# Designing a minibinder against a Virgibacillus DUF1659 protein

The target is a DUF1659 domain-containing protein from Virgibacillus.

Target sequence: MATANMTNSTLRLVFNEGVDAISGKEVFKTKSFSNVKTVATADQLYAISILLEPLQQRSLFKIERNDSSELRQA

Starting binder: QNFFDLYANLSASPEEVRELRREFRRLSKRLIRKLRKRGRKRLAKFYERILSRLERIMDIVVPEPRQAEMLRVMKEAIERRLKEVEAQ

Here is the predicted structure of the unmutated complex.
Amino acid sequence: MATANMTNSTLRLVFNEGVDAISGKEVFKTKSFSNVKTVATADQLYAISILLEPLQQRSLFKIERNDSSELRQA
Amino acid sequence: QNFFDLYANLSASPEEVRELRREFRRLSKRLIRKLRKRGRKRLAKFYERILSRLERIMDIVVPEPRQAEMLRVMKEAIERRLKEVEAQ
Repeated sequence: MATANMTNSTLRLVFNEGVDAISGKEVFKTKSFSNVKTVATADQLYAISILLEPLQQRSLFKIERNDSSELRQA
Repeated sequence: QNFFDLYANLSASPEEVRELRREFRRLSKRLIRKLRKRGRKRLAKFYERILSRLERIMDIVVPEPRQAEMLRVMKEAIERRLKEVEAQ
């Protein structure tokens, strides 16, 4: 029987930086925080992301959580 | 890459995290005092509340050795806001 053990969680914030004057396309910039606690809930990660937003001079486009798991035979 | 860039890519020592937290708190207090001095009491109160909650939630969701990167982001944001307030 195989099991999955979550070993890493990354919080990724994507900000809209505005429009590139030459290409006319929107520009996005990411800030990633590796190694947030794997037990952190979506509510907790969303809360810290929303608190970080007013400190930035740009709007959040999206908030992502990327998780990695190790598979092991039990 | 300078020393601070390399530092951002690695776990920080407890002393380094404490130094970053001390810097964040010092800059936060400075921003709040500047806003109060300018008569922006509601905005000062807003920052006082969100910065306190940020630090508290960071302690919940980020292990201490990994807090350096988030503290740097928080510190940079406060520095930028201070520049804006001081330029007005």

All structures here, and all gains, losses and ties in binding, are computed rather than measured.

## Candidate 1

Binder L51, in helix 3, rests against target L55. Is L to N at position 51 expected to keep, gain or lose binding?

It is likely to lose binding. N51 only grazes L55, and although binder I50 now reaches that residue, a polar amide is probably a poor partner for leucine.

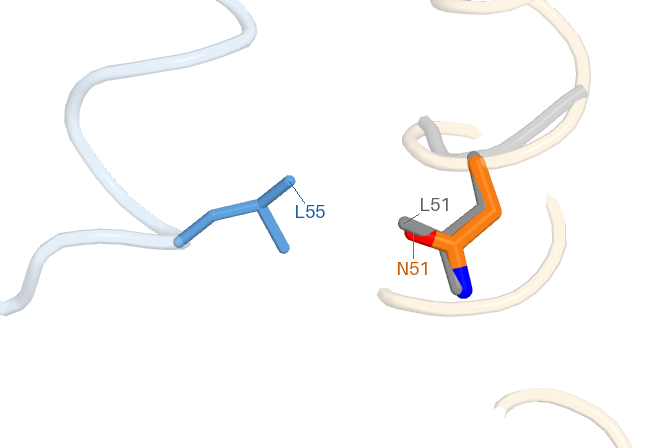
L to N at position 51 near target L55, with the old side chain gray, the new one orange and the target's residues blue. Each close-up shows one of several predicted models, with close polar atoms joined by dashes; the text counts only contacts that most of the models share.

## Candidate 2

Binder I78, in helix 4, lightly brushes target L55. Would I to Y at position 78 be preferred over the best design so far?

No, predicted binding is far worse. No reliable bound arrangement emerges, so contacts cannot explain the result, though the ring may simply be too large.

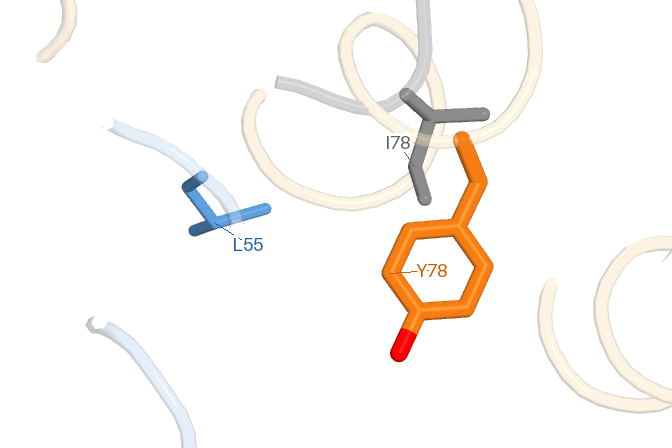
I to Y at position 78 near target L55.

## Candidate 3

Binder R66, in helix 4, lies against N35 in a target loop. Is R to A at position 66 worth making?

Probably, yes: a gain in binding is predicted, and the substitution is carried forward. A66 just skims target S34 and N35, while binder R81 picks up target Q57. A small side chain may let this edge settle more comfortably than a long, charged one.

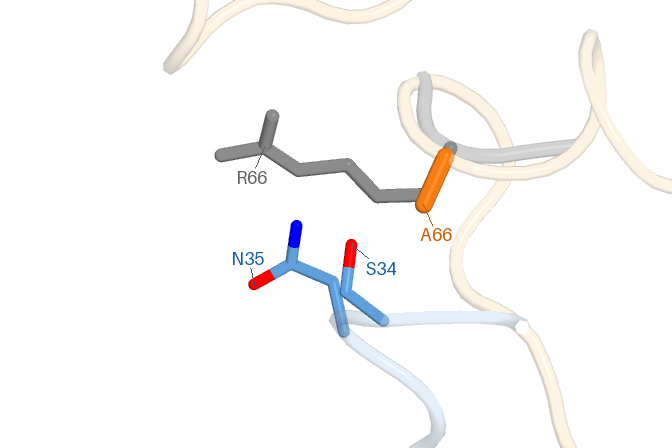
R to A at position 66 near target S34 and N35.

## Candidate 4

Binder I57, in helix 3, sits against A47 and I48 of the target helix. Does I to L at position 57 tighten or loosen the modelled complex?

Neither; it is about unchanged, so I57 stays. Leucine meets the same target residues, suggesting that either branching pattern suits this nonpolar patch.

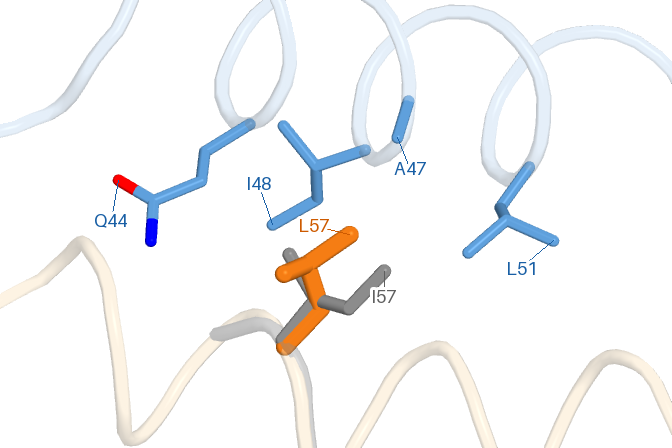
I to L at position 57 near target Q44, A47, I48 and L51.

## Candidate 5

Binder E48, in helix 3, has no lasting contact with the target. Is E to A at position 48 good or bad for predicted binding?

It is neither, and E48 stays. Alanine also makes no stable contact. Binder R81 loses target Q57 at no evident cost, so that contact may matter little.

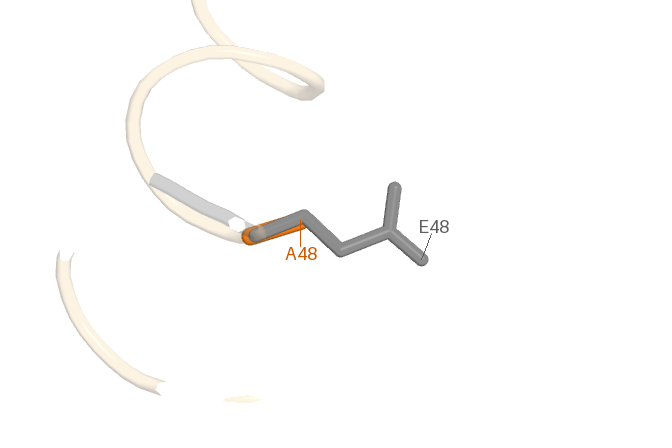
E to A at position 48, with no target residue close enough to draw.

## Candidate 6

Binder A77, in helix 4, touches target L55. Should we expect A to G at position 77 to keep, gain or lose binding?

A gain is likely, and this becomes the best design so far. G77 hardly meets L55, but binder R80 now hydrogen-bonds to that residue's backbone and lies against target Q57. Binder L6 also reaches target N35, while binder Y47, I57 and R81 give up contacts with target L55, A47 and Q57, respectively. Glycine usually destabilizes helices, but losing the methyl group may allow a better fit here.

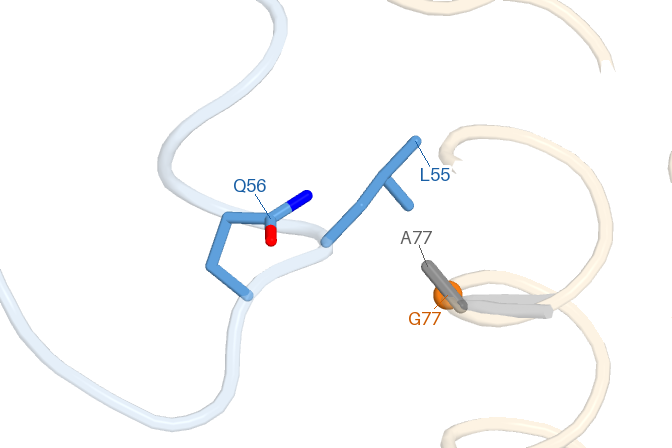
A to G at position 77 near target L55 and Q56.

## Candidate 7

Binder I78 still has only a glancing contact with target L55. Would I to V at position 78 engage the target better than the best design so far?

No; neither is predicted to bind better, so I78 stays. Valine sits more fully against L55. Given the tyrosine result, this position seems to suit compact aliphatic side chains.

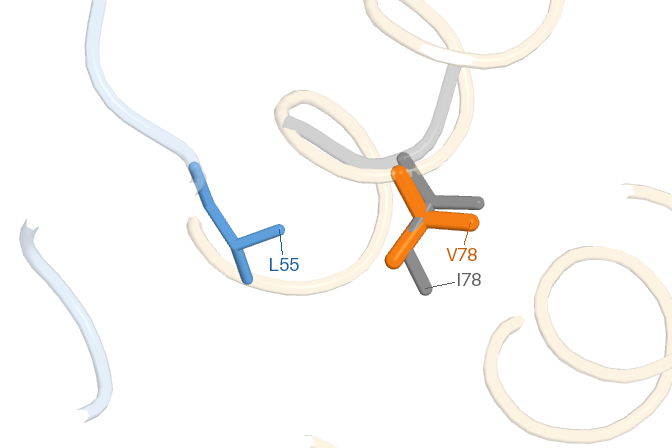
I to V at position 78 near target L55.

## Candidate 8

Binder M74, in helix 4, leans on target L55. Is M to E at position 74 worthwhile?

Probably not; binding is predicted to fall. E74 touches target L52 and hydrogen-bonds to target Q56, but amid other rearrangements both this position and binder L51 lose their hold on L55. The new bond probably cannot repay the cost of placing a charge among leucines.

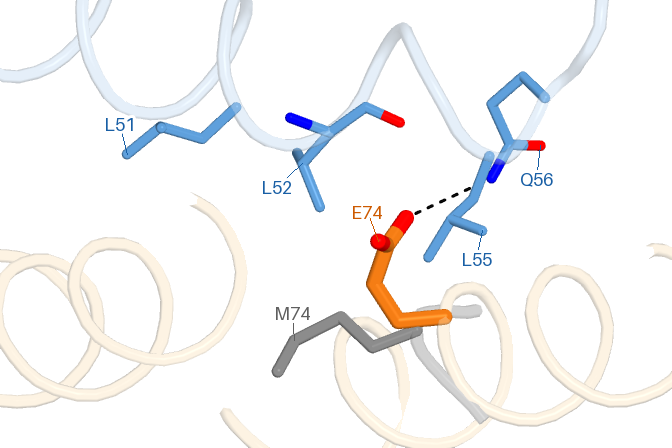
M to E at position 74 near target L51, L52, L55 and Q56.

## Candidate 9

Binder P63, in the loop between helices 3 and 4, nestles against target V36 and K37. In the model, does P to G at position 63 tighten or loosen the complex?

It loosens the complex. Glycine only brushes target N35 and K37, and binder L6 loses N35. Proline probably supplies both a nonpolar surface and a stiffer loop.

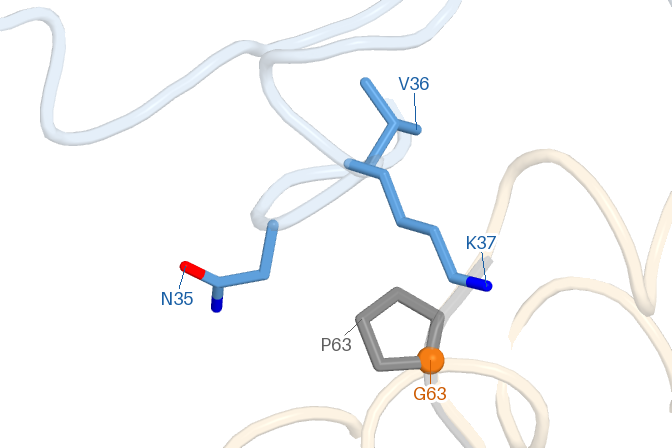
P to G at position 63 near target N35, V36 and K37.

## Candidate 10

Binder P65, at the start of helix 4, makes no consistent target contact. Is P to Q at position 65 good or bad for binding?

It is predicted to be neutral, and P65 stays. Glutamine finds no steady partner either. Unlike P63, this proline seems dispensable.

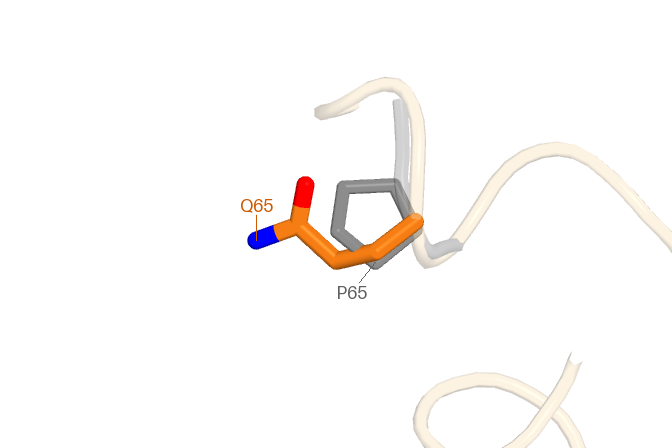
P to Q at position 65, with no target residue close enough to draw.

## Candidate 11

Binder Y47, in helix 3, skims target P54 and L55. Is Y to K at position 47 expected to keep, gain or lose binding?

A loss is likely. Lysine retains only a faint contact with P54, and binder F46 and I50 both lose their seat on that proline. The aromatic ring may therefore help position its neighbours.

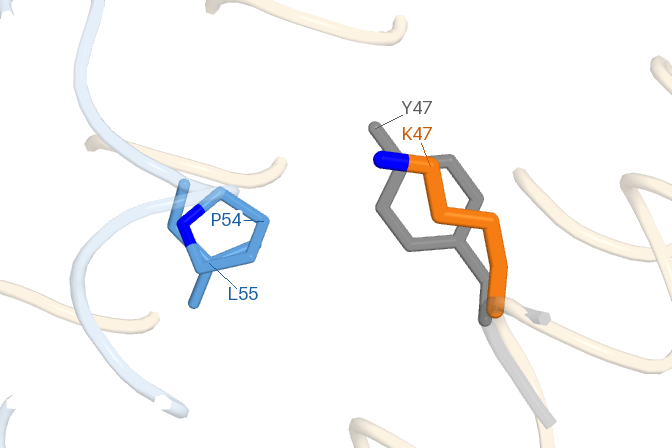
Y to K at position 47 near target P54 and L55.

## Candidate 12

Binder R80, in helix 4, hydrogen-bonds to the backbone of target L55 and rests on target Q57. Would R to F at position 80 be preferred over the best design so far?

No; predicted binding is about equal, so R80 stays. Phenylalanine keeps the Q57 contact without the hydrogen bond, and binder Y47 regains L55. That bond appears replaceable, so it may not explain the benefit of G77.

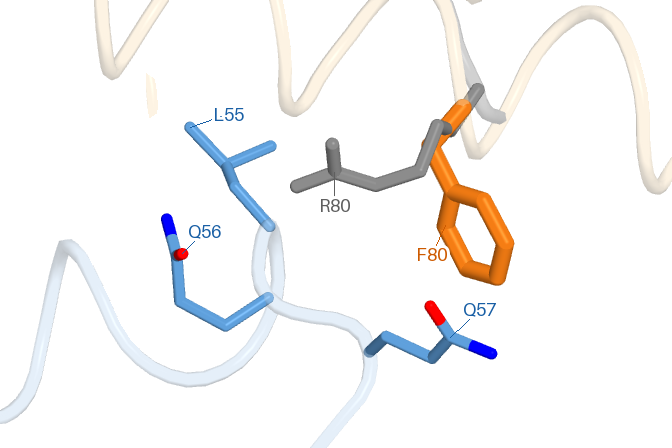
R to F at position 80 near target L55, Q56 and Q57.

## Candidate 13

Binder E69, in helix 4, lies against F33 on a target strand. Is E to D at position 69 worth making?

Not for binding; no real change is expected, and E69 stays. The shorter aspartate hardly reaches F33, perhaps harmlessly because binder M70 and V73 still cover the ring.

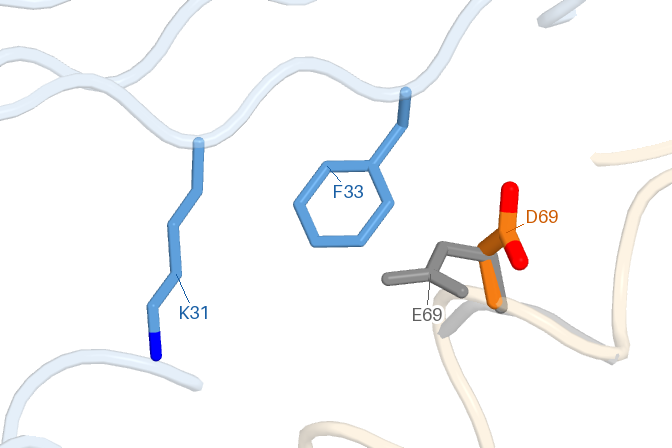
E to D at position 69 near target K31 and F33.

## Candidate 14

Binder L54, in helix 3, fits against target I48, L51 and L52. Does L to Y at position 54 tighten or loosen the modelled complex?

It loosens it greatly. Tyrosine merely grazes target L51, which binder I50 and R53 also lose, and binder L51 comes off target L55. New contacts elsewhere do not compensate. The bulky ring probably cannot fit leucine's place and disrupts the packing between the helices.

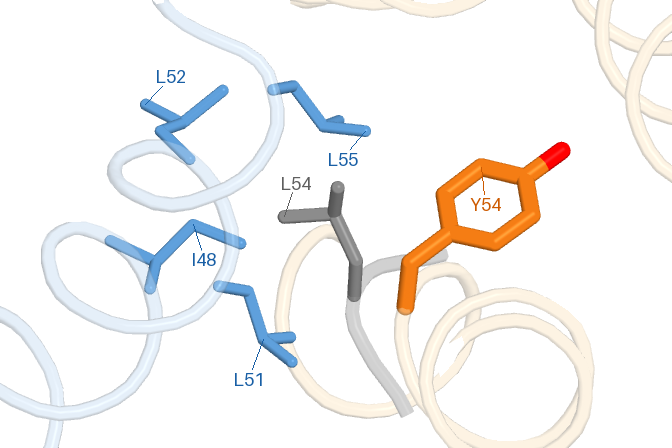
L to Y at position 54 near target I48, L51, L52 and L55.

## Candidate 15

Binder L10, in helix 1, lightly touches target S34 and N35. Is L to T at position 10 good or bad for predicted binding?

It is neither, so L10 stays. Threonine has no lasting target contact, suggesting that leucine's light touch contributes little.

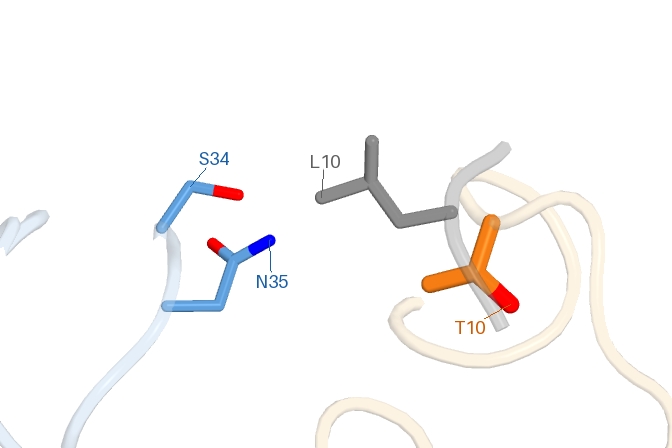
L to T at position 10 near target S34 and N35.

## Candidate 16

Binder V62, in the loop after helix 3, brushes target V36 and K37. Is V to R at position 62 likely to keep, gain or lose binding?

A large loss is predicted. Arginine reaches target F33 and hydrogen-bonds to the backbone of target S34. However, binder I60 loses its backbone hydrogen bond to K37 as binder D59 forms one, and binder P63 leaves V36. Accommodating the long, charged side chain probably distorts the loop's fit.

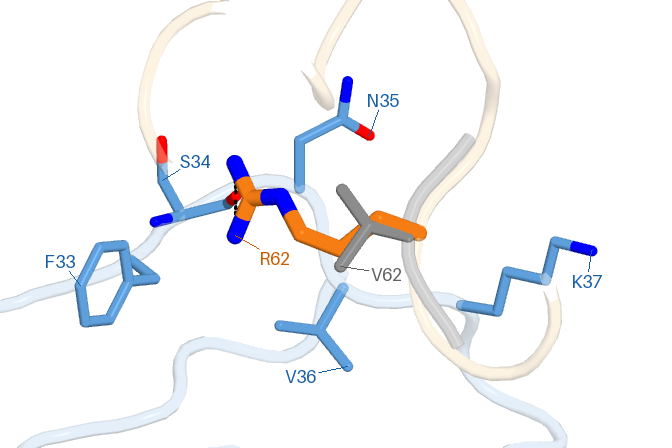
V to R at position 62 near target F33, S34, N35, V36 and K37.

## Candidate 17

Binder L51 still rests against target L55, now with A66 and G77 in place. Would L to N at position 51 be preferred in this setting?

No, the best design so far is predicted to bind better. Asparagine again makes scant contact with L55. Binder Y47 and L54 move onto that residue, but L54 loses target I48 and binder R81 loses a hydrogen bond to the backbone of target P54. The repeated result suggests a need for nonpolar contact here.

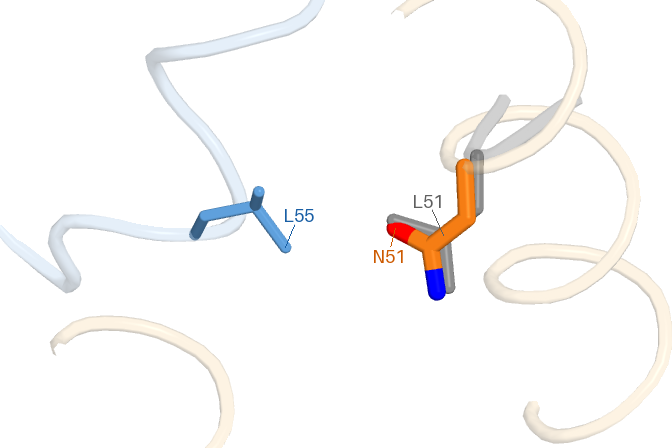
L to N at position 51 near target L55.

## Candidate 18

Binder M58, in helix 3, only just reaches target I48. Is M to F at position 58 worth making?

Probably not; predicted binding drops. The ring makes no better contact with I48. Binder I57 gains target Q44, while binder V61 trades target A40 and L45 for V36. The rigid side chain may nudge the end of the helix out of place.

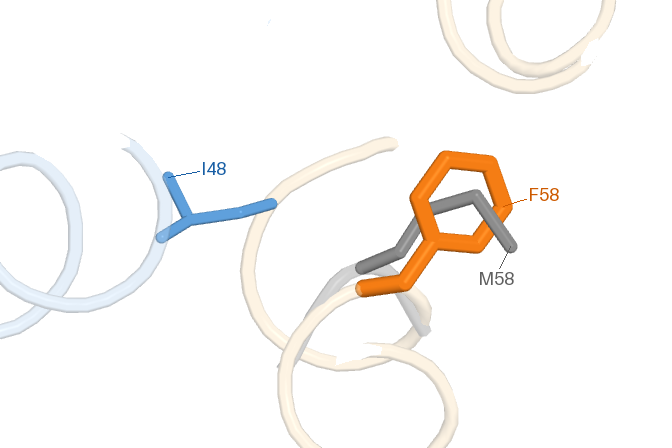
M to F at position 58 near target I48.

## Candidate 19

Binder L10 remains in slight contact with target S34 and N35. In the model, does L to F at position 10 tighten or loosen the complex?

Neither; it is essentially unchanged, and L10 stays. Phenylalanine finds no steady partner, and binder L6 loses N35. As with threonine, the result suggests that this position is peripheral.

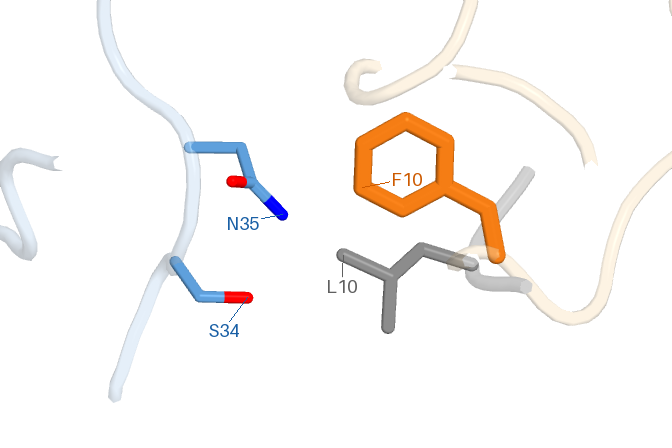
L to F at position 10 near target S34 and N35.

## The final design

The best design overall carries R to A at position 66 and A to G at position 77. It is predicted to bind far better than the starting binder, with a confidently modelled interface.

Final sequence: QNFFDLYANLSASPEEVRELRREFRRLSKRLIRKLRKRGRKRLAKFYERILSRLERIMDIVVPEPAQAEMLRVMKEGIERRLKEVEAQ

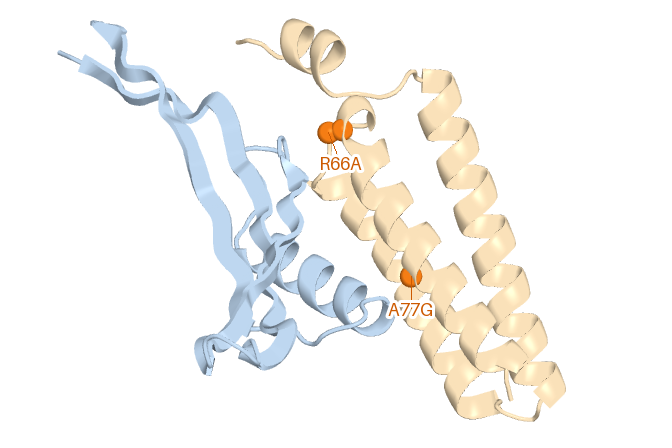
The final complex, with the target pale blue, the binder pale orange and the side chains that differ from the start as orange spheres.

## What this target wants

The predictions favor nonpolar side chains against the target helix at I48, L51, L52, P54 and L55. On the binder, that means leucine at 51 and 54, methionine at 74, and isoleucine or leucine at 57, with Y47 apparently supporting F46 and I50.

Against the target loop around V36 and K37, they favor keeping binder V62 and P63, beside the backbone hydrogen bonds from I60 and V61. Binder M70 and V73 cover target F33, although neither was varied. Small residues are favored in helix 4, with alanine at 66 and glycine at 77, while positions 10, 48, 65, 69 and 80 tolerate the substitutions tried.

The predictions argue against aromatic bulk at binder positions 54, 58 and 78, polar or charged replacements at 47, 51, 62 and 74, and glycine at 63. They favor preserving a close nonpolar fit over adding a hydrogen bond that disturbs it.